# Mutating an antibody Fv against EARP-interacting protein homolog

The binder covers a patch of strands and loops on EARP-interacting protein homolog, where charged and hydrophobic side chains sit among exposed backbone groups. All structures here are models, and all binding outcomes are predictions drawn from them, not measurements.

Target sequence: MEDDAPVIYGLEFQARALTAQTAETDAIRFLVGTQSLKFDNQIHIIDFDDENNIINKNVLLHQAGEIWHIGASPADKAVLTTCYNKTSDSRVVSCAAVWRMPSDWETGSHESPDDTAHNPQILELLCHLDNSAHGNAACVLWEPMGDGKRVISLADNHALLWDLQESSTQAT

Starting binder: VH: EVQLQQSGPELVKPGASVKMSCKASGYTLNLYIIHWNKQSHGKSLEWIGYINPLLDEAGYNHKFKGKATLTVDKSSSTAYMDVRTLTSEDSAVYYCGRSYNDAIAYWGQGTTLTVSS VL: DVLMTQTPLSLPVSLGDQASISCRSSQTLQYRDGEYLLEWYLQKPGQSPKLLIYKLSNRASGVPDRFSGSGSGTDFTLKISRVEAEDLGVYYCFQNLHDPLTFGGGTKLEIK

A model of the two together, with the target as the first chain:
């Protein structure tokens, strides 16, 4: 291929959280979490169309805070985790949660969640991975090649193993 | 298009309470972080607080703690503000606003509150 | 509480003029990496406020490019390169970093 330049996807805000959505087998799909906004951060779903060398995107609102880590369920392509900084009463707390993507996210807008264009897509909170007794949440990893029922998280100097109830990790 | 429809004007006596509403309307029925602001006649805006329906959390300006209570009814896409123990100093226009990129991007038309003996 | 001081309180202009409105905060509004949580709103007579600028210099959707925001630290400026009749009203700066969130006192942009 004569084109040596990278394919570039630009974000309006800083991003530090990146993962592949491994449960998706029909597309080359990545998830990117934004920072730089106190509350109204975003998850960008990036599909790379290798045949046409183009990027397709969808955006989900993550109004819980700045995303430092994002993980994708190996069993359910609609389920993801974030570690994020939540601002409350002038304090910043590192939190972790499991989310479900809305069922119609792929048929929604391909534009920014700009208020002048289309209805933005909203995540559903499935559960918190409460780290308050153990420190600041750093990351959450899914059991590799698992059935989507177990995750491990890091909080300061602790590793926490979580068993997820079936309803909290399943999208319909 | 996103619209925030606030409840109509209120005329109330000192000592009473009032509950104002802010309803998202049109085909955009999702609720985001909602801010509430007060504007006394001829004066600047004063931030009251916010409510985050995603986290079921509210934060308040310390000047309004115990005075204002913010709630949301997700099933009706309506945010509420309850203001108690009214005095003439509470007479103002009250605005709700929906966040976008941490800013108050959409504003309701305002609810005029008049507290008069 | 963070005090937001706007100058001037009243700014008479002729249509087509450049206008410049100043806002000073009592504390830095820097969030991280040179990012400032400073917003500008316009309230036209009888109307609700409307967002113009967020995060110091980002124009909200539908806001003309004649509006620009700048500044650093505690000193911020809104500029209107060519004032039009629809730009008249009261401009407020707003800080979204320190609780409680606070507005400036307003600057009235009016015809000379």
């Amino acid at each position: 291929m004569e084109d040596d330049a990278p394919v570039i996807y630009g974000l309006e805000f800083q991003a530090r959280a990146l993962t592949a959505q491994t449960a998706e087998t029909d597309a080359i799909r990545f998830l990117v979490g934004t920072q730089s906004l106190k509350f109204d951060n975003q998850i960008h779903i990036i599909d790379f169309d290798d045949e046409n060398n183009i990027i397709n995107k969808n955006v989900l609102l993550h109004q819980a805070g700045e995303i430092w880590h994002i993980g994708a369920s190996p069993a359910d392509k609609a389920v993801l985790t974030t570690c994020y900084n939540k601002t409350s009463d002038s304090r910043v707390v590192s939190c972790a949660a499991v989310w479900r993507m809305p069922s119609d996210w792929e048929t929604g807008s391909h534009e920014s969640p700009d208020d002048t264009a289309h209805n933005p897509q909203i995540l559903e909170l499935l559960c918190h991975l409460d780290n308050s007794a153990h420190g600041n949440a750093a990351c959450v990893l899914w059991e590799p090649m698992g059935d989507g029922k177990r995750v491990i998280s890091l909080a300061d100097n602790h590793a926490l193993l979580w068993d997820l109830q079936e309803s909290s990790t399943q999208a319909t | 298009e996103v619209q925030l429809q606030q409840s109509g004007p209120e005329l109330v006596k000192p000592g009473a309470s009032v509950k104002m509403s802010c309803k998202a309307s049109g085909y955009t029925l999702n609720l985001y972080i909602i801010h509430w602001n007060k504007q006394s006649h001829g004066k600047s805006l004063e931030w009251i607080g916010y409510i985050n329906p995603l986290l079921d959390e509210a934060g308040y300006n310390h000047k309004f703690k115990g005075k204002a209570t913010l709630t949301v009814d997700k099933s009706s896409s309506t945010a509420y503000m309850d203001v108690r123990t009214l005095t003439s100093e509470d007479s103002a226009v009250y605005y709700c606003g929906r966040s976008y990129n941490d800013a108050i991007a959409y504003w309701g038309q305002g609810t005029t509150l008049t507290v008069s003996s | 509480d963070v005090l937001m001081t706007q100058t001037p309180l009243s700014l008479p202009v002729s249509l087509g003029d450049q206008a410049s409105i100043s806002c000073r905060s009592s504390q830095t509004l820097q969030y991280r990496d040179g990012e400032y949580l400073l917003e500008w709103y316009l309230q036209k007579p009888g109307q609700s406020p409307k967002l113009l600028i967020y995060k110091l210099s980002n124009r909200a959707s539908g806001v003309p490019d004649r509006f620009s925001g700048s500044g650093s630290g505690t000193d911020f400026t809104l500029k209107i390169s060519r004032v039009e009749a629809e730009d008249l009203g009261v401009y407020y700066c707003f800080q979204n970093l320190h609780d409680p969130l606070t507005f400036g006192g307003g600057t009235k942009l009016e015809i000379k």

Numbering runs sequentially along each chain, not by an antibody scheme. Binder residues are marked heavy-chain or light-chain, and unmarked contact partners belong to the target. The parent is the best design so far.

## Trial 1

Problem: Heavy-chain S99 hydrogen-bonds to target D40. Could S99N boost predicted affinity?

Solution: No, binding likely stays level, and the parent is kept. Asparagine also hydrogen-bonds to D40, suggesting that either small polar side chain serves.

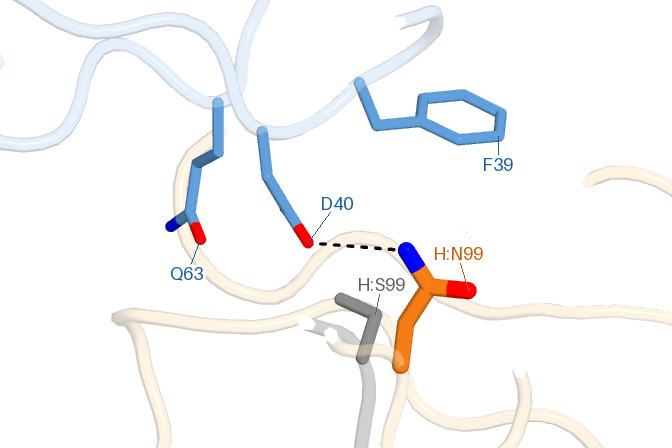
Heavy-chain S99N near target F39, D40 and Q63, with the old side chain gray, the new one orange and target residues blue. The close-ups each come from a single predicted structure, whose polar contacts are dashed; only those that persist from model to model count as bonds in the text.

## Trial 2

Problem: Heavy-chain L54 rests against Q63 and W99. Heavy-chain D102 nestles along L37 to F39 and hydrogen-bonds to the backbone of K38, F39 and D40. After L54Y and D102K, how well is the binder predicted to bind?

Solution: Far less well, so the parent stays. The model cannot place the binder reliably. Lysine cannot accept backbone hydrogen bonds as aspartate does, which may explain the loss, though the bulky tyrosine could contribute.

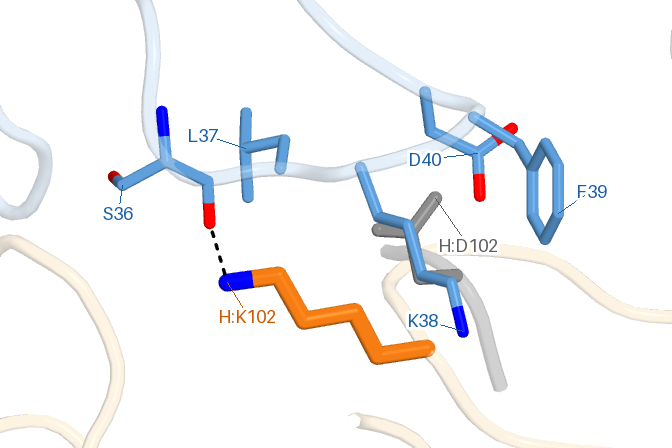
Heavy-chain D102K with target S36 through D40.

## Trial 3

Problem: Heavy-chain Y50 lies against F39, and light-chain R32 forms a salt bridge with E66. Do heavy-chain Y50F and light-chain R32N weaken or strengthen the modelled grip?

Solution: Neither, the predicted grip is essentially unchanged, and the parent remains. Phenylalanine still meets F39, while asparagine hydrogen-bonds to E66. The tyrosine hydroxyl and the arginine charge both appear dispensable.

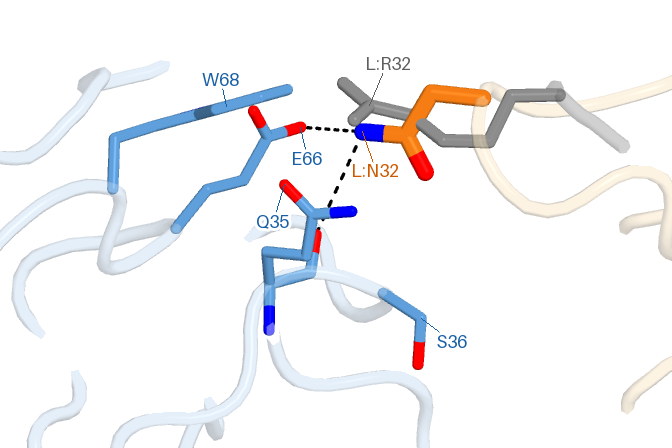
Light-chain R32N with target Q35, S36, E66 and W68.

## Trial 4

Problem: Light-chain S61 touches and hydrogen-bonds to T116. How does computed binding shift, if at all, with S61K?

Solution: It doesn't appreciably shift, so the mutation is dropped. Lysine finds no lasting partner on the target, which implies that the T116 contact contributes little.

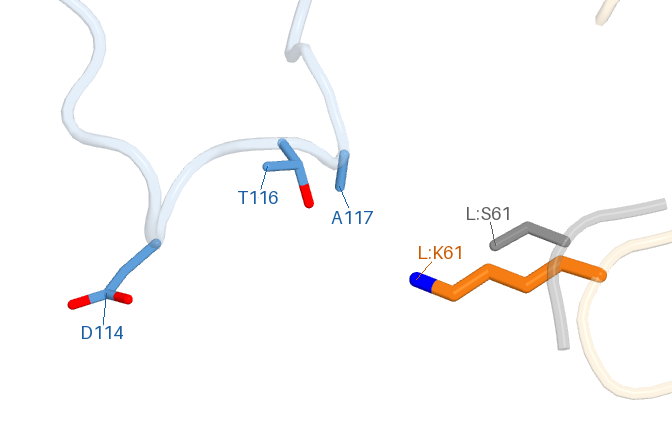
Light-chain S61K with target D114, T116 and A117.

## Trial 5

Problem: Heavy-chain T28 grazes N119, and heavy-chain I33 sits against F39. Will T28D and I33Y let the binder engage the modelled target more strongly?

Solution: No, it is predicted to engage less strongly, and the parent stands. Aspartate only brushes I122. Tyrosine keeps F39 and reaches Q63, bonding to its backbone, but heavy-chain N52 loses its own bond there and heavy-chain L54 leaves W99. The ring may crowd its neighbours, although neither mutation is tested alone.

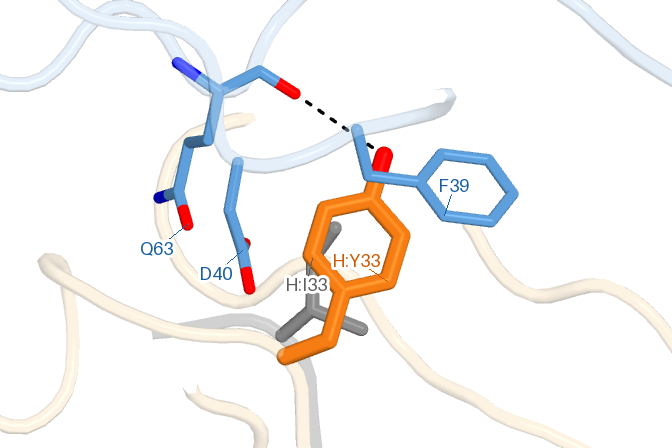
Heavy-chain I33Y with target F39, D40 and Q63.

## Trial 6

Problem: Heavy-chain N52 hydrogen-bonds to the Q63 backbone, and heavy-chain D102 to the backbone of K38 through D40. Could N52S and D102E raise predicted affinity?

Solution: No, they likely reduce it sharply, and both are discarded. No dependable binding arrangement emerges. Glutamate keeps the charge but may be too long for the loop, while serine may fall short of Q63.

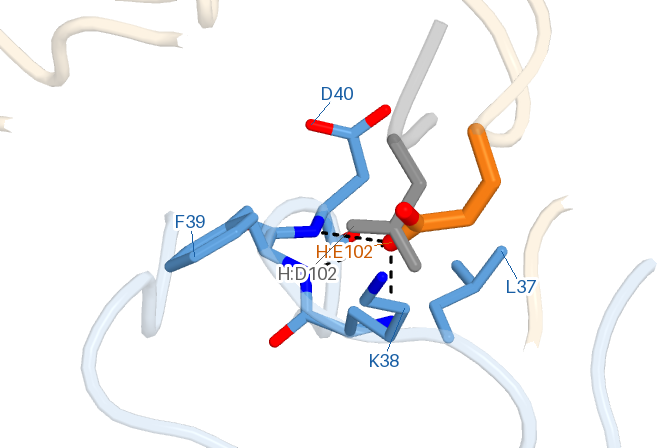
Heavy-chain D102E with target L37 through D40.

## Trial 7

Problem: Heavy-chain I33 contacts F39, and heavy-chain Y100 bonds to D40 through its own backbone. After I33K and Y100K, how well is the binder expected to bind?

Solution: Probably far less well than the parent, which is retained. The binder's placement becomes uncertain, so contacts cannot explain the result. Losing hydrophobic contact with F39 is one possibility, and losing the tyrosine's support for its own loop is another.

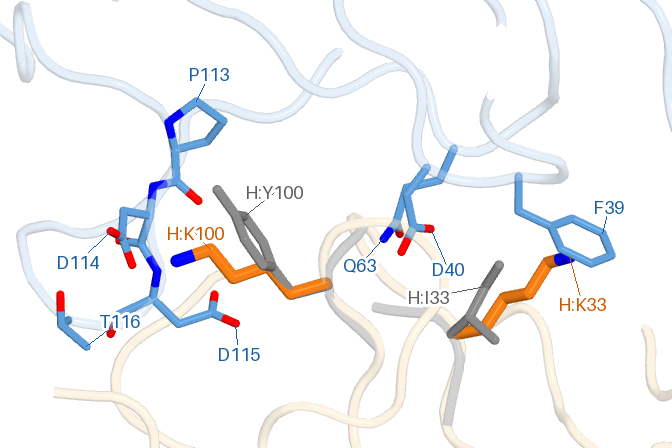
Heavy-chain Y100K and I33K laid onto the parent's pose, with target F39, D40, Q63 and P113 through T116.

## Trial 8

Problem: Heavy-chain D102 holds the backbone of K38 through D40, despite the nearby like charge of D40. Light-chain Y31 touches S36 and E66 and hydrogen-bonds to the latter. Do heavy-chain D102Q and light-chain Y31N weaken or strengthen the predicted grip?

Solution: They weaken it greatly in the model, so the parent stays. Again no trustworthy complex forms. Lysine, glutamate and glutamine at heavy-chain 102 all accompany large losses, suggesting that aspartate's short reach and charge together suit this loop. Each comes with a second mutation, however, so this remains an inference.

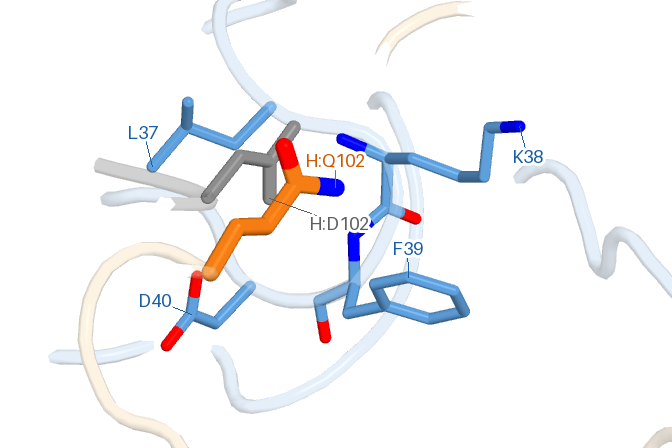
Heavy-chain D102Q with target L37 through D40.

## Trial 9

Problem: Heavy-chain L31 has no persistent target contact, while heavy-chain L54 leans on Q63 and W99. Which way, if any, does computed binding move with L31K and L54Q?

Solution: It moves upward, and this design becomes the parent. Lysine lies along L61 and I122, bonds to N119 and the P120 backbone, and bonds to Q63 through its own backbone. Glutamine keeps leucine's contacts, adds I122 and hydrogen-bonds to the backbone of L61, Q63 and L123.

Both side chains plausibly satisfy polar groups that leucine cannot, while still offering carbon for packing. The credit belongs to the pair.

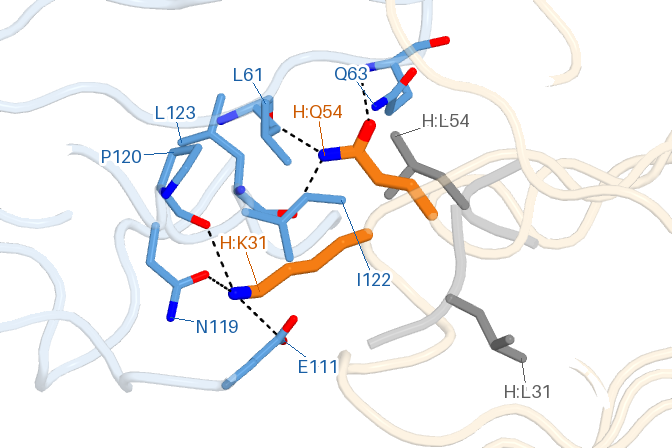
Heavy-chain L54Q and L31K with target L61, Q63, E111, N119, P120, I122 and L123.

## Trial 10

Problem: In this parent, heavy-chain N30 only skims I122, and heavy-chain S99 only skims D40. Will N30T and S99R give stronger predicted engagement?

Solution: No, weaker engagement is predicted, and neither is kept. Threonine lightly touches Q63 and I122, while arginine settles against F39 instead of pairing with D40. The binder shifts, heavy-chain K31 and Y32 leave L61, and heavy-chain Q54 loses its bond to the Q63 backbone. Arginine may be too large for a spot that accepts serine or asparagine, though threonine could share the blame.

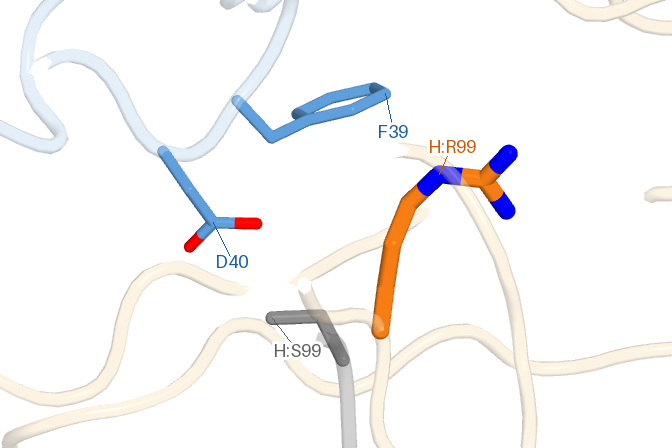
Heavy-chain S99R with target F39 and D40.

## Trial 11

Problem: Light-chain L97 makes only glancing contact with K38. Could L97F boost predicted affinity?

Solution: No, binding likely stays level, so the parent continues. The ring reaches S90, but light-chain D99 loses a backbone hydrogen bond to that residue. A small polar partner probably offers phenylalanine little to bury.

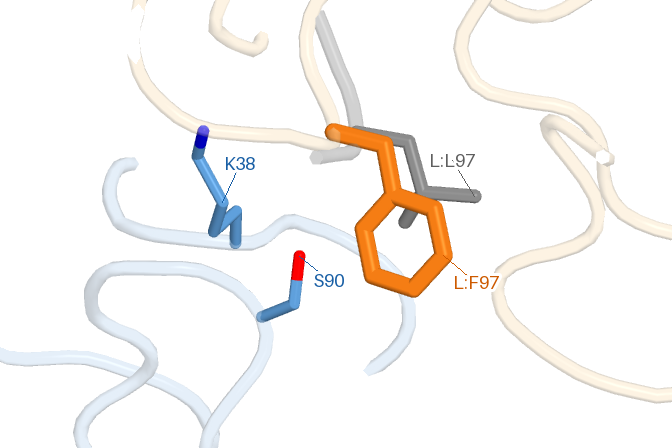
Light-chain L97F with target K38 and S90.

## Trial 12

Problem: Light-chain L97 still sits at the fringe of K38. After L97M, how well is the binder expected to bind?

Solution: Probably about as well as before, and leucine stays. Methionine likewise just grazes K38. This position seems indifferent among the hydrophobic side chains tried.

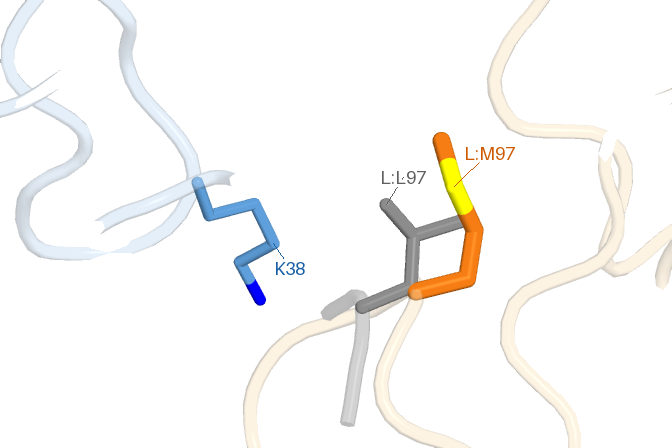
Light-chain L97M with target K38.

## Trial 13

Problem: Heavy-chain L55 rests on A64. Does L55V weaken or strengthen the modelled grip?

Solution: It strengthens the predicted grip, and the variant becomes the parent. Valine itself only brushes A64, W99 and L125. Elsewhere, heavy-chain Y32 gains contact with I122 and a bond to the P120 backbone, and the heavy-chain I33 backbone bonds to Q63. Heavy-chain K31 gives up L61, N119 and P120.

The benefit appears indirect: a shorter side chain may let the neighbouring loop settle more favorably.

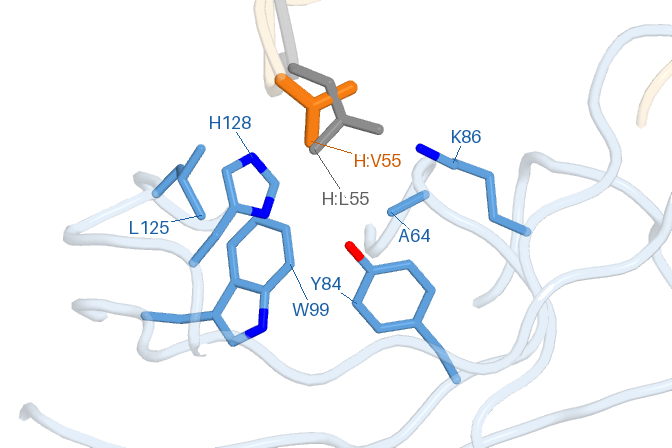
Heavy-chain L55V with target A64, Y84, K86, W99, L125 and H128.

## Trial 14

Problem: Light-chain L97 skirts K38, and light-chain D99 lies against the like-charged D89. How does computed binding change, if at all, with L97F and D99E?

Solution: It holds about steady, and the parent is kept. Phenylalanine touches S90, and their backbones hydrogen-bond. Glutamate bonds to S88 and, through its backbone, to D89, which it still touches. These added bonds bring no clear predicted gain, perhaps because water competes for this loop.

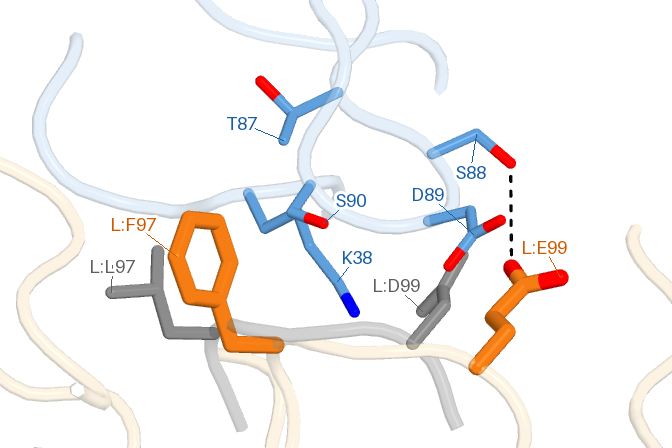
Light-chain D99E and L97F with target K38 and T87 through S90.

## Trial 15

Problem: Heavy-chain Y32 contacts L61 and I122 and hydrogen-bonds to the P120 backbone. Will Y32F let the binder engage the modelled target more strongly?

Solution: No, about as strongly by prediction, so tyrosine stays. Phenylalanine loses the hydrogen bond but lies against L61, P120 and I122. The ring seems to matter more than its hydroxyl.

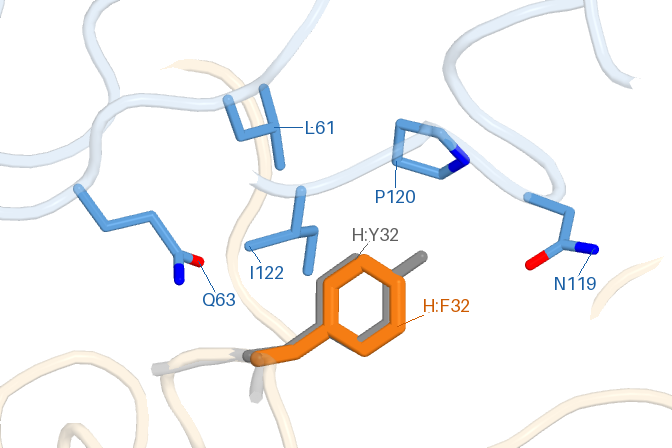
Heavy-chain Y32F with target L61, Q63, N119, P120 and I122.

## What the predictions favor

The best design is the parent from trial 13, carrying heavy-chain L31K, L54Q and L55V. It is predicted to bind far better than the start, although its modelled interface is only moderately certain.

Final binder: VH: EVQLQQSGPELVKPGASVKMSCKASGYTLNKYIIHWNKQSHGKSLEWIGYINPQVDEAGYNHKFKGKATLTVDKSSSTAYMDVRTLTSEDSAVYYCGRSYNDAIAYWGQGTTLTVSS VL: DVLMTQTPLSLPVSLGDQASISCRSSQTLQYRDGEYLLEWYLQKPGQSPKLLIYKLSNRASGVPDRFSGSGSGTDFTLKISRVEAEDLGVYYCFQNLHDPLTFGGGTKLEIK

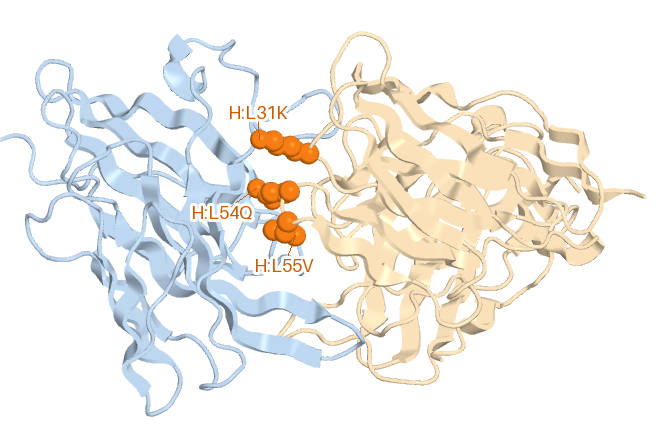
The final complex, with the target pale blue, the binder pale orange and side chains that differ from the start as orange spheres.

At the target loop from L37 to D40, the predictions favor aspartate at heavy-chain 102 to hold the backbone and a small polar residue at heavy-chain 99 beside D40. Target F39 is met by isoleucine at heavy-chain 33 and an aromatic ring at heavy-chain 50.

Around target L61, Q63 and I122, they favor heavy-chain K31 and Q54 together, combining packing with hydrogen bonds, alongside a ring at heavy-chain 32 and a compact valine at heavy-chain 55. Heavy-chain N52 and Y100 and light-chain Y31 are safest retained, since each is replaced only in pairs with large predicted losses. Light-chain 32, 61, 97 and 99 tolerate the changes tried without predicted gain.

On the evidence of paired mutations, the predictions argue against longer side chains at heavy-chain 102, tyrosine or lysine at heavy-chain 33, and arginine at heavy-chain 99.